# Shaping a minibinder against a plasmid maintenance system killer protein

The target is a plasmid maintenance system killer protein from Bacilli. The surface covered by the 81-residue minibinder includes tyrosine-bearing strands, an acidic loop, the start of a helix, and a largely hydrophobic pocket between helices and a strand.

Target sequence: MKIYSTTKLLKILRSKELMNKRFGSKRGTLIQRRITEFKAADTLEDIKHLPPQRLHKLTGNRANEFAVNVNENYRIVFYALDVNDEITVNKHKAVSVYIKEVVDYHEA

Starting binder: MSKKVKKSVRNILRTFIEDQDEIEKIIDSSSSDEELLEKLYKVVMSSDNEEAKKFKKMIEKYGGKLAMPEVVDEFLEKMQF

In silico complex, binder last:
């Protein structure tokens, strides 16, 4: 899948040094593993709802957002995008992602 | 309007606008690529966050407002893995 984000977050996610500084070495490695899994997937259906990814759709005022787990404390929150880069909640239609944030569960 | 320009502007506007319905209204109310790029320019110029500062610097680098197609392509490239 294509992966979009802000230029700021993408600069961090592309740099081992900035990832280690922002998230620490262990979390940085797990975040990069999730990124690699997104790159390898054809659609969001290829990302598992089981551990370690635990793909899930958010609820309430965030009902158009998905998350995957990094570890017990951190998740990647994103929009799933269709072929027109419009937001979809249908994993089968999702061919790209827009990463909004990498956050601690306790901060959400 | 071209599908490519719509996709590019949609993803760039997500940096500046949280309300995704507002983004789609901006796109749907535009009748040409030029009109859509004008609206994007106005959104960026009214913003003062770090992403807007980067976009403004690229506008200056490419020689001003008339270079918006080139700026959009470069900014979107920096938004992709």
């Amino acid at each position: 899948m294509k992966i979009y984000s802000t230029t700021k977050l993408l600069k961090i996610l592309r740099s081992k040094e900035l990832m280690n500084k922002r998230f620490g070495s262990k979390r940085g490695t797990l975040i990069q593993r999730r990124i690699t899994e997104f790159k390898a997937a054809d659609t969001l259906e290829d990302i598992k709802h089981l551990p370690p990814q635990r793909l899930h759709k958010l609820t309430g005022n965030r009902a158009n957002e998905f998350a995957v787990n990094v570890n017990e404390n951190y998740r990647i929150v994103f929009y799933a995008l269709d072929v027109n880069d419009e937001i979809t909640v249908n994993k089968h239609k999702a061919v790209s992602v827009y990463i909004k944030e990498v956050v601690d569960y306790h901060e959400a | 309007m071209s599908k490519k320009v719509k996709k590019s502007v949609r993803n760039i506007l997500r940096t500046f606008i949280e309300d995704q319905d507002e983004i789609e209204k901006i796109i749907d109310s535009s009748s040409s690529d030029e009109e859509l790029l004008e609206k994007l320019y106005k959104v960026v110029m009214s913003s003062d966050n770090e992403e807007a500062k980067k976009f403004k610097k690229m506008i200056e680098k490419y020689g001003g407002k008339l270079a918006m197609p080139e700026v959009v392509d470069e900014f979107l490239e920096k938004m992709q893995f």

All structures here, and all gains, losses and ties, are computational estimates rather than measurements. Each variant is made from, and compared with, the current lead, initially the starting binder.

## 1. F75I

Binder F75, in helix 5, rests against target T7. Could F75I weaken the interaction?

Result: Yes, it likely weakens it greatly. No reliable bound arrangement emerges. The shorter, branched isoleucine may fail to replace the ring's packing against the target or within the binder.

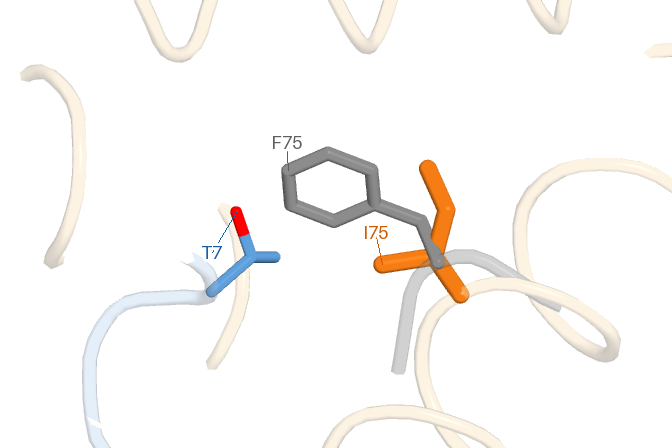
F75I overlaid on the earlier pose, with the old side chain gray, the new one orange and target T7 blue. These views use one predicted model apiece and draw its polar contacts as dashes; the text goes by what most predictions agree on, which may be fewer bonds.

## 2. R10E

Binder R10, in helix 1, hydrogen-bonds to the backbone of target N84 and lies against D85 and E86. Does R10E affect binding?

Result: It seems to: predicted binding weakens sharply, and the binder's placement becomes uncertain. The acidic loop probably favours arginine's positive charge and repels glutamate.

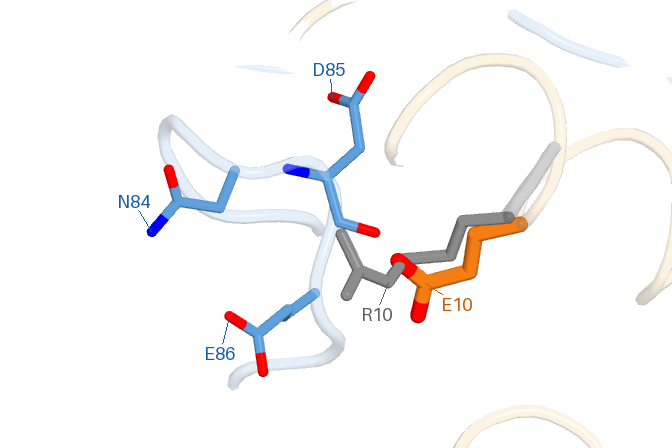
R10E overlaid on the earlier pose, beside target N84, D85 and E86.

## 3. E18K

Binder E18 sits in a loop and only grazes target Y79. Is complex formation favoured or disfavoured by E18K?

Result: Strongly disfavoured in the prediction, with no dependable complex. That slight contact does not explain so large a loss.

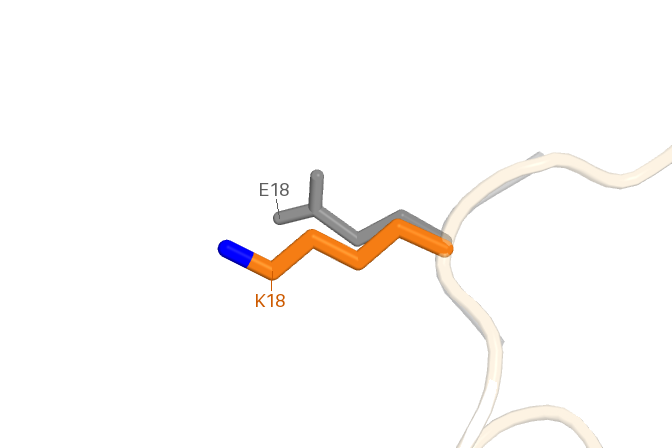
E18K overlaid on the earlier pose, with no target residue near enough to draw.

## 4. K7E+E18M+K54R+Q80S

Binder K7 hydrogen-bonds to the backbone of target V83 and touches N84 and D85. Binder E18 grazes target Y79, binder K54 hydrogen-bonds to target T7, and binder Q80 contacts target Y4 and R14. Could K7E+E18M+K54R+Q80S weaken the interaction?

Result: Yes, a large loss is expected, and the new contacts cannot be assigned. K7E brings negative charge to the acidic loop, a plausible cause that this variant does not isolate.

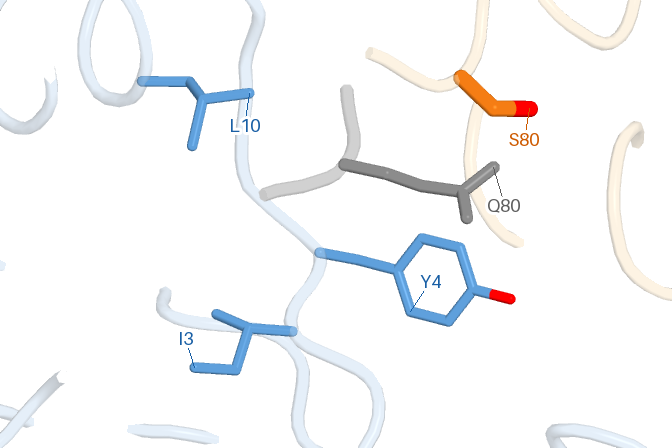
Q80S overlaid on the earlier pose, near target I3, Y4 and L10.

## 5. R10Q

Binder R10 reaches target N84, D85 and E86. Does the neutral substitution R10Q affect binding?

Result: It appears to: modelled binding is far weaker, with no well-defined complex. Since glutamine and glutamate both fare badly, arginine's charge or reach probably matters in itself.

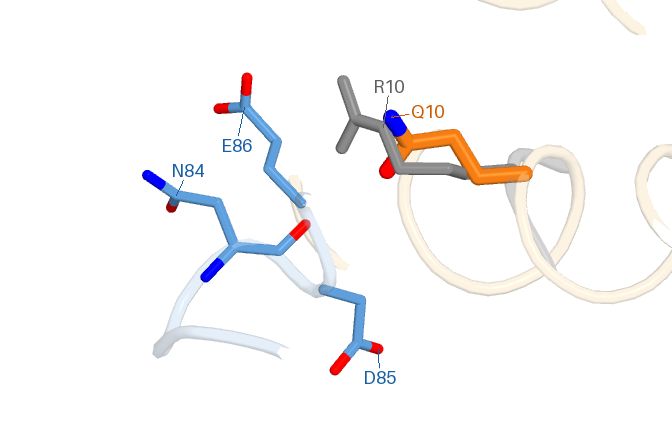
R10Q overlaid on the earlier pose, beside target N84, D85 and E86.

## 6. T15A

Binder T15, in helix 1, hydrogen-bonds to Y98 on a target strand. Is complex formation favoured or disfavoured by T15A?

Result: Favoured, by prediction, and this variant becomes the current lead. Alanine gives up the hydrogen bond and only brushes target T6 and Y98. Elsewhere, binder N11 gains packing against target D85, binder Q20 a hydrogen bond to target Y79, and binder E51 contact with target T6. A smaller side chain may let the surrounding surfaces settle together, outweighing the lost bond.

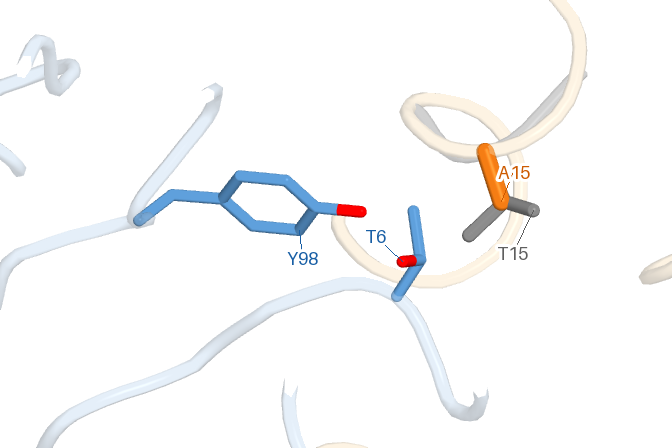
T15A beside target T6 and Y98.

## 7. E24W

Binder E24, in helix 2, lies near target E86, which is also negative. Could E24W weaken the interaction?

Result: Yes, it is predicted to weaken it considerably. Tryptophan finds no lasting target contact. Binder R10 gains a salt bridge to target E86, but binder N11 loses its packing against target D85. Binder E18 loses both a salt bridge to target K100 and its proximity to the like-charged target E65. These shifts may cost more than relieving repulsion repays.

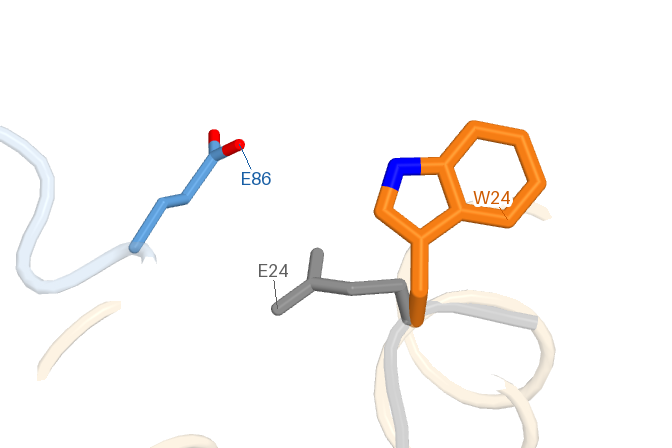
E24W near target E86.

## 8. N11I+Q20P+L76H+K78L

Binder N11 lies against target Y4 and D85, hydrogen-bonding to D85. Binder Q20 lies against target Y79 and I87, hydrogen-bonding to Y79. In helix 5, binder L76 meets target Y4, and binder K78 skims target T7 and L10. Does N11I+Q20P+L76H+K78L affect binding?

Result: It seems to: computed binding improves, and all four substitutions join T15A in the current lead. Binder I11, P20 and H76 keep their predecessors' packing partners, without the hydrogen bonds. Binder L78 lightly touches target T7, L10 and R14, while the binder's own R14 gains contact with target I87. Nonpolar residues at 11 and 20 may suit the tyrosines and cost less to remove from water, but no single substitution can be credited.

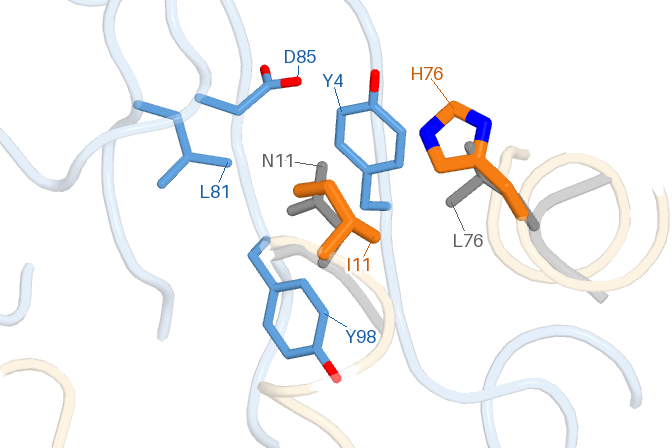
N11I and L76H among target Y4, L81, D85 and Y98.

## 9. A15L+E24Y+E51N+Q80F

Binder A15 brushes target T6 and Y98, binder E24 neighbours target E86, and binder Q80 contacts target Y4 and R14. Binder E51, in helix 4, rests on target T6 and T7, hydrogen-bonding to the T7 side chain and the T7 and K8 backbone. Is complex formation favoured or disfavoured by A15L+E24Y+E51N+Q80F?

Result: Heavily disfavoured in the calculation, which yields no trustworthy placement. Glutamate suits the exposed backbone amides at the start of a helix, and the shorter, neutral asparagine may not. Added bulk at the other sites could also contribute.

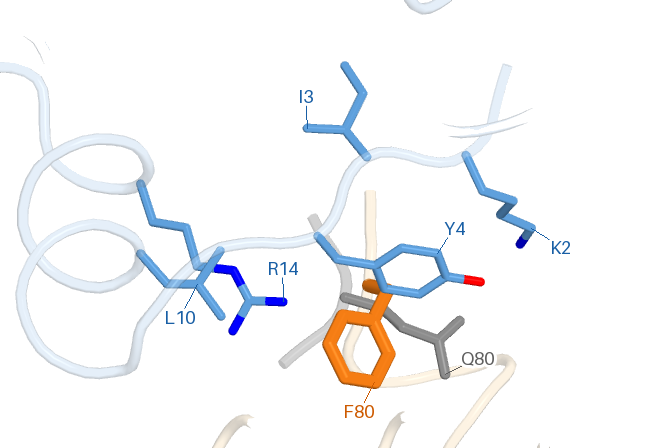
Q80F among target K2, I3, Y4, L10 and R14.

## 10. R10I+E18K+P20G+E51V

Binder R10 engages the target's acidic loop, and binder E18 grazes target Y79 and K100. Binder P20 meets target Y79 and I87, and binder E51 holds target T6, T7 and K8. Could R10I+E18K+P20G+E51V weaken the interaction?

Result: Yes, a severe loss is predicted, leaving the bound geometry unresolved. E18K and other replacements of binder R10 are each unfavourable alone in the starting binder, so this says little about P20G or E51V.

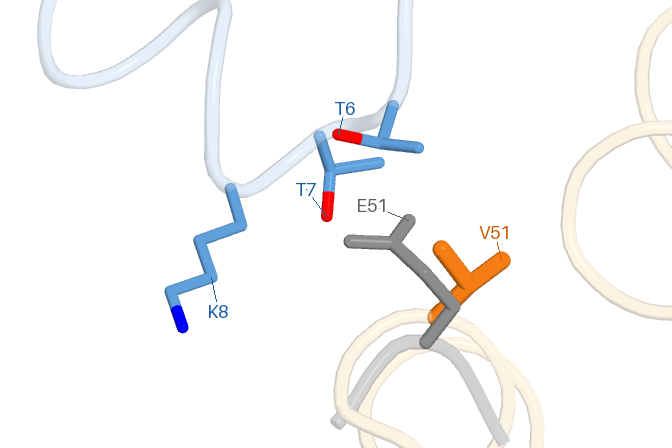
E51V overlaid on the earlier pose, beside target T6, T7 and K8.

## 11. A15E+P20K+E51G+K54D

Binder A15 sits near target T6 and Y98, and binder P20 against target Y79 and I87. Binder E51 and K54 both hydrogen-bond to target T7. Does A15E+P20K+E51G+K54D affect binding?

Result: It seems to: predicted binding drops steeply despite new contacts. Binder E15 touches target T6 and hydrogen-bonds to T7, binder D54 forms a salt bridge with target K11, and the backbone of binder L78 bonds to target R14. However, binder G51 scarcely reaches target T7, binder K20 keeps only target I87, and binder F81 loses contact with target R14. The new polar contacts apparently cannot replace the old network.

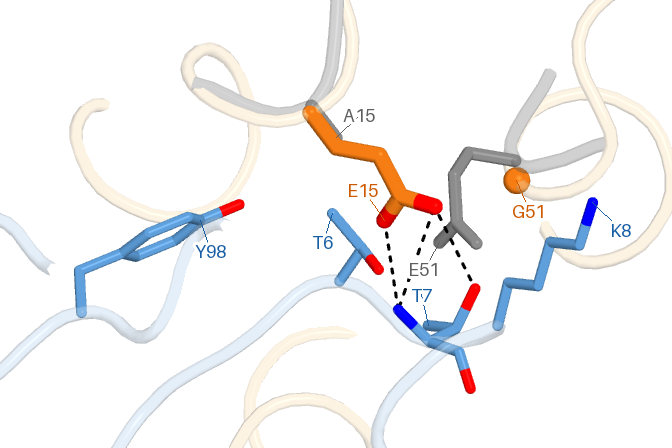
A15E and E51G with target T6, T7, K8 and Y98.

## 12. R14T

Binder R14, in helix 1, hydrogen-bonds to the backbone of target D85 and leans on I87 and Y98. Is complex formation favoured or disfavoured by R14T?

Result: Disfavoured, as modelled. Threonine contacts target Y79 and Y98 but is probably too short to reach the acidic loop. Gains elsewhere, including a salt bridge from binder R10 to target E86, do not appear to compensate.

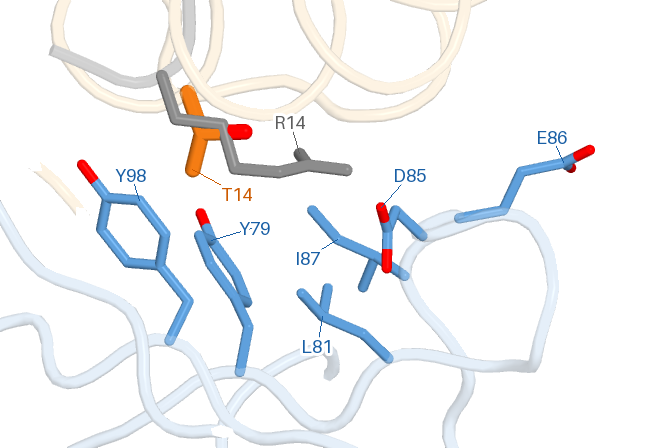
R14T among target Y79, D85, E86, I87 and Y98.

## 13. I11N+A15N+K57E+H76V

Binder I11 touches target Y4 and D85, and binder H76 also meets that tyrosine. Binder A15 skims target T6 and Y98, while binder K57, in helix 4, has no consistent target partner. Could I11N+A15N+K57E+H76V weaken the interaction?

Result: Yes, it likely weakens it greatly, and no convincing complex is found. Poorer packing around target Y4 or crowding at binder position 15 is plausible, but the effects cannot be separated.

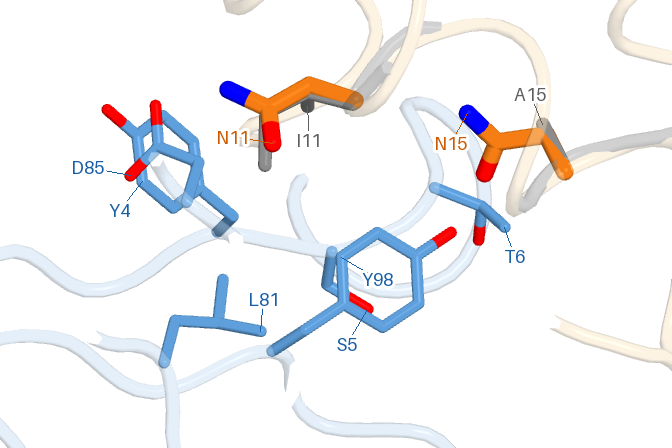
I11N and A15N overlaid on the earlier pose, near target Y4, T6, D85 and Y98.

## 14. F81Y

The binder's C-terminal F81 occupies the pocket of target I3, L10, L13, R14, I35 and K39, and its backbone hydrogen-bonds to that of I3. Does F81Y affect binding?

Result: It appears to: computed binding is much weaker. Tyrosine keeps all these contacts, so they do not explain the loss. Burying a hydroxyl in a largely nonpolar pocket may be the cost.

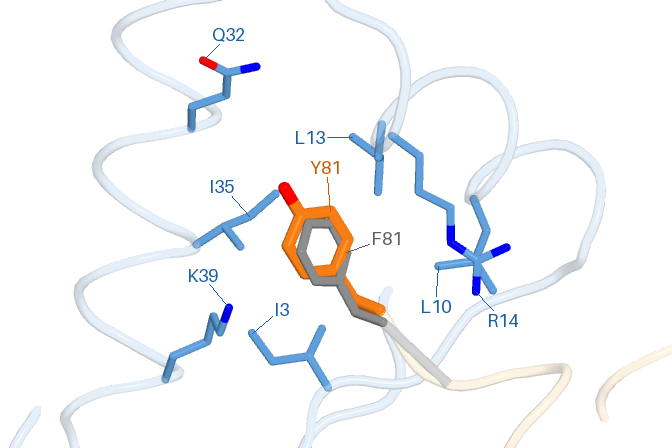
F81Y among target I3, L10, L13, R14, Q32, I35 and K39.

## 15. F81D

The ring of binder F81 lies against hydrophobic target residues I3, L10, L13 and I35. Is complex formation favoured or disfavoured by F81D?

Result: Strongly disfavoured, by prediction, with no secure placement for the binder. Aspartate is probably too small and too polar for the pocket, even with target R14 and K39 nearby.

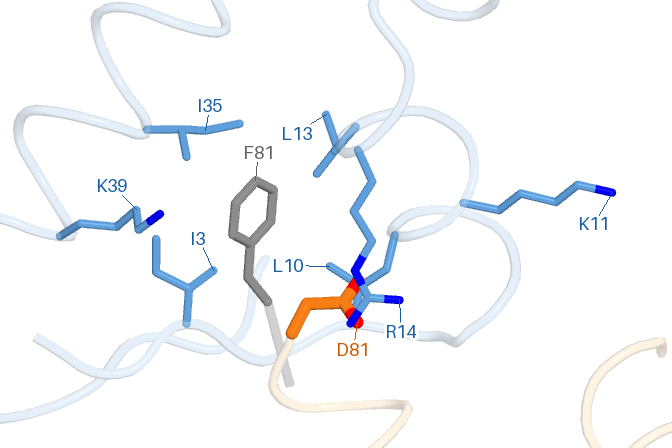
F81D overlaid on the earlier pose, among target I3, L10, L13, R14, I35 and K39.

## 16. Q80E

Binder Q80, in the tail, rests on target Y4 and hydrogen-bonds through its own backbone to target R14. Could Q80E weaken the interaction?

Result: Unlikely; binding is expected to stay similar, and the current lead keeps Q80. Glutamate preserves both contacts, presumably because it has nearly the same shape and the hydrogen bond does not use the side chain.

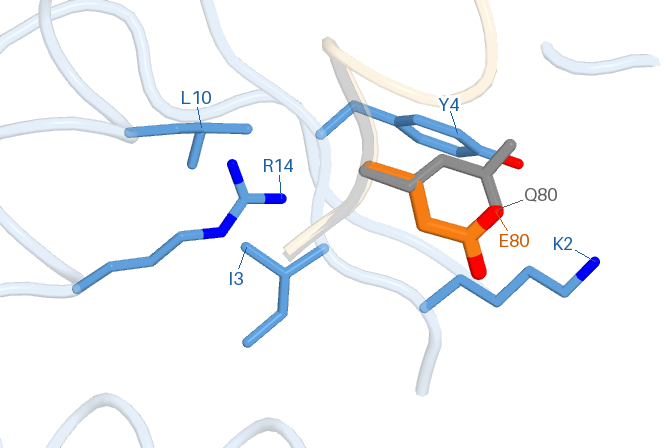
Q80E among target K2, I3, Y4, L10 and R14.

## What does this target want from a binder?

The best design carries N11I+T15A+Q20P+L76H+K78L. It has a confidently modelled interface and is predicted to bind far better than the starting binder.

Final binder: MSKKVKKSVRIILRAFIEDPDEIEKIIDSSSSDEELLEKLYKVVMSSDNEEAKKFKKMIEKYGGKLAMPEVVDEFHELMQF

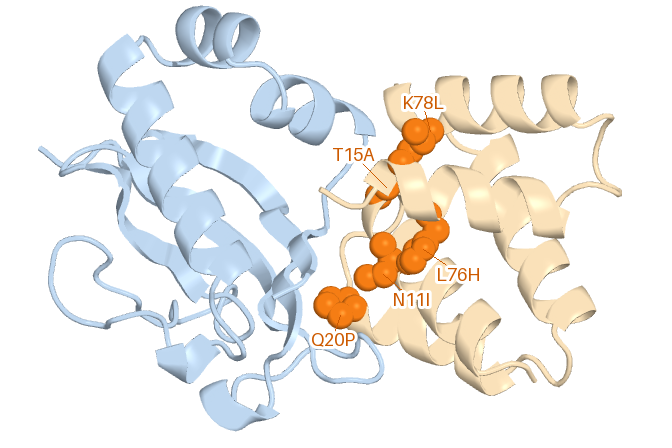
The whole final complex, with the target pale blue, the binder pale orange and side chains that differ from the start as orange spheres.

At the target's pocket, the predictions favour phenylalanine at binder position 81, with the backbones of binder M79 and F81 paired to target S5 and I3. Binder position 80 accepts glutamine or glutamate. Along the acidic loop, they favour long, positive side chains: binder R10 and R14, and probably K7, which is never changed alone.

Around target T7, the favoured design keeps the ring of binder F75 and the hydrogen bonds of binder E51 and K54, though the latter two are tested only in combinations. Binder E50 adds a salt bridge to target K8. Beside the target's tyrosines, the predictions prefer a small alanine at binder position 15 and, as a group, I11, P20 and H76 together with L78.

They argue against polar groups in the pocket, shorter neutral or acidic replacements for the two arginines, and, in the binder, isoleucine at 75, lysine at 18 or tryptophan at 24. Overall fit appears to matter more than adding polar contacts, since both predicted improvements give up a hydrogen bond at a substituted site.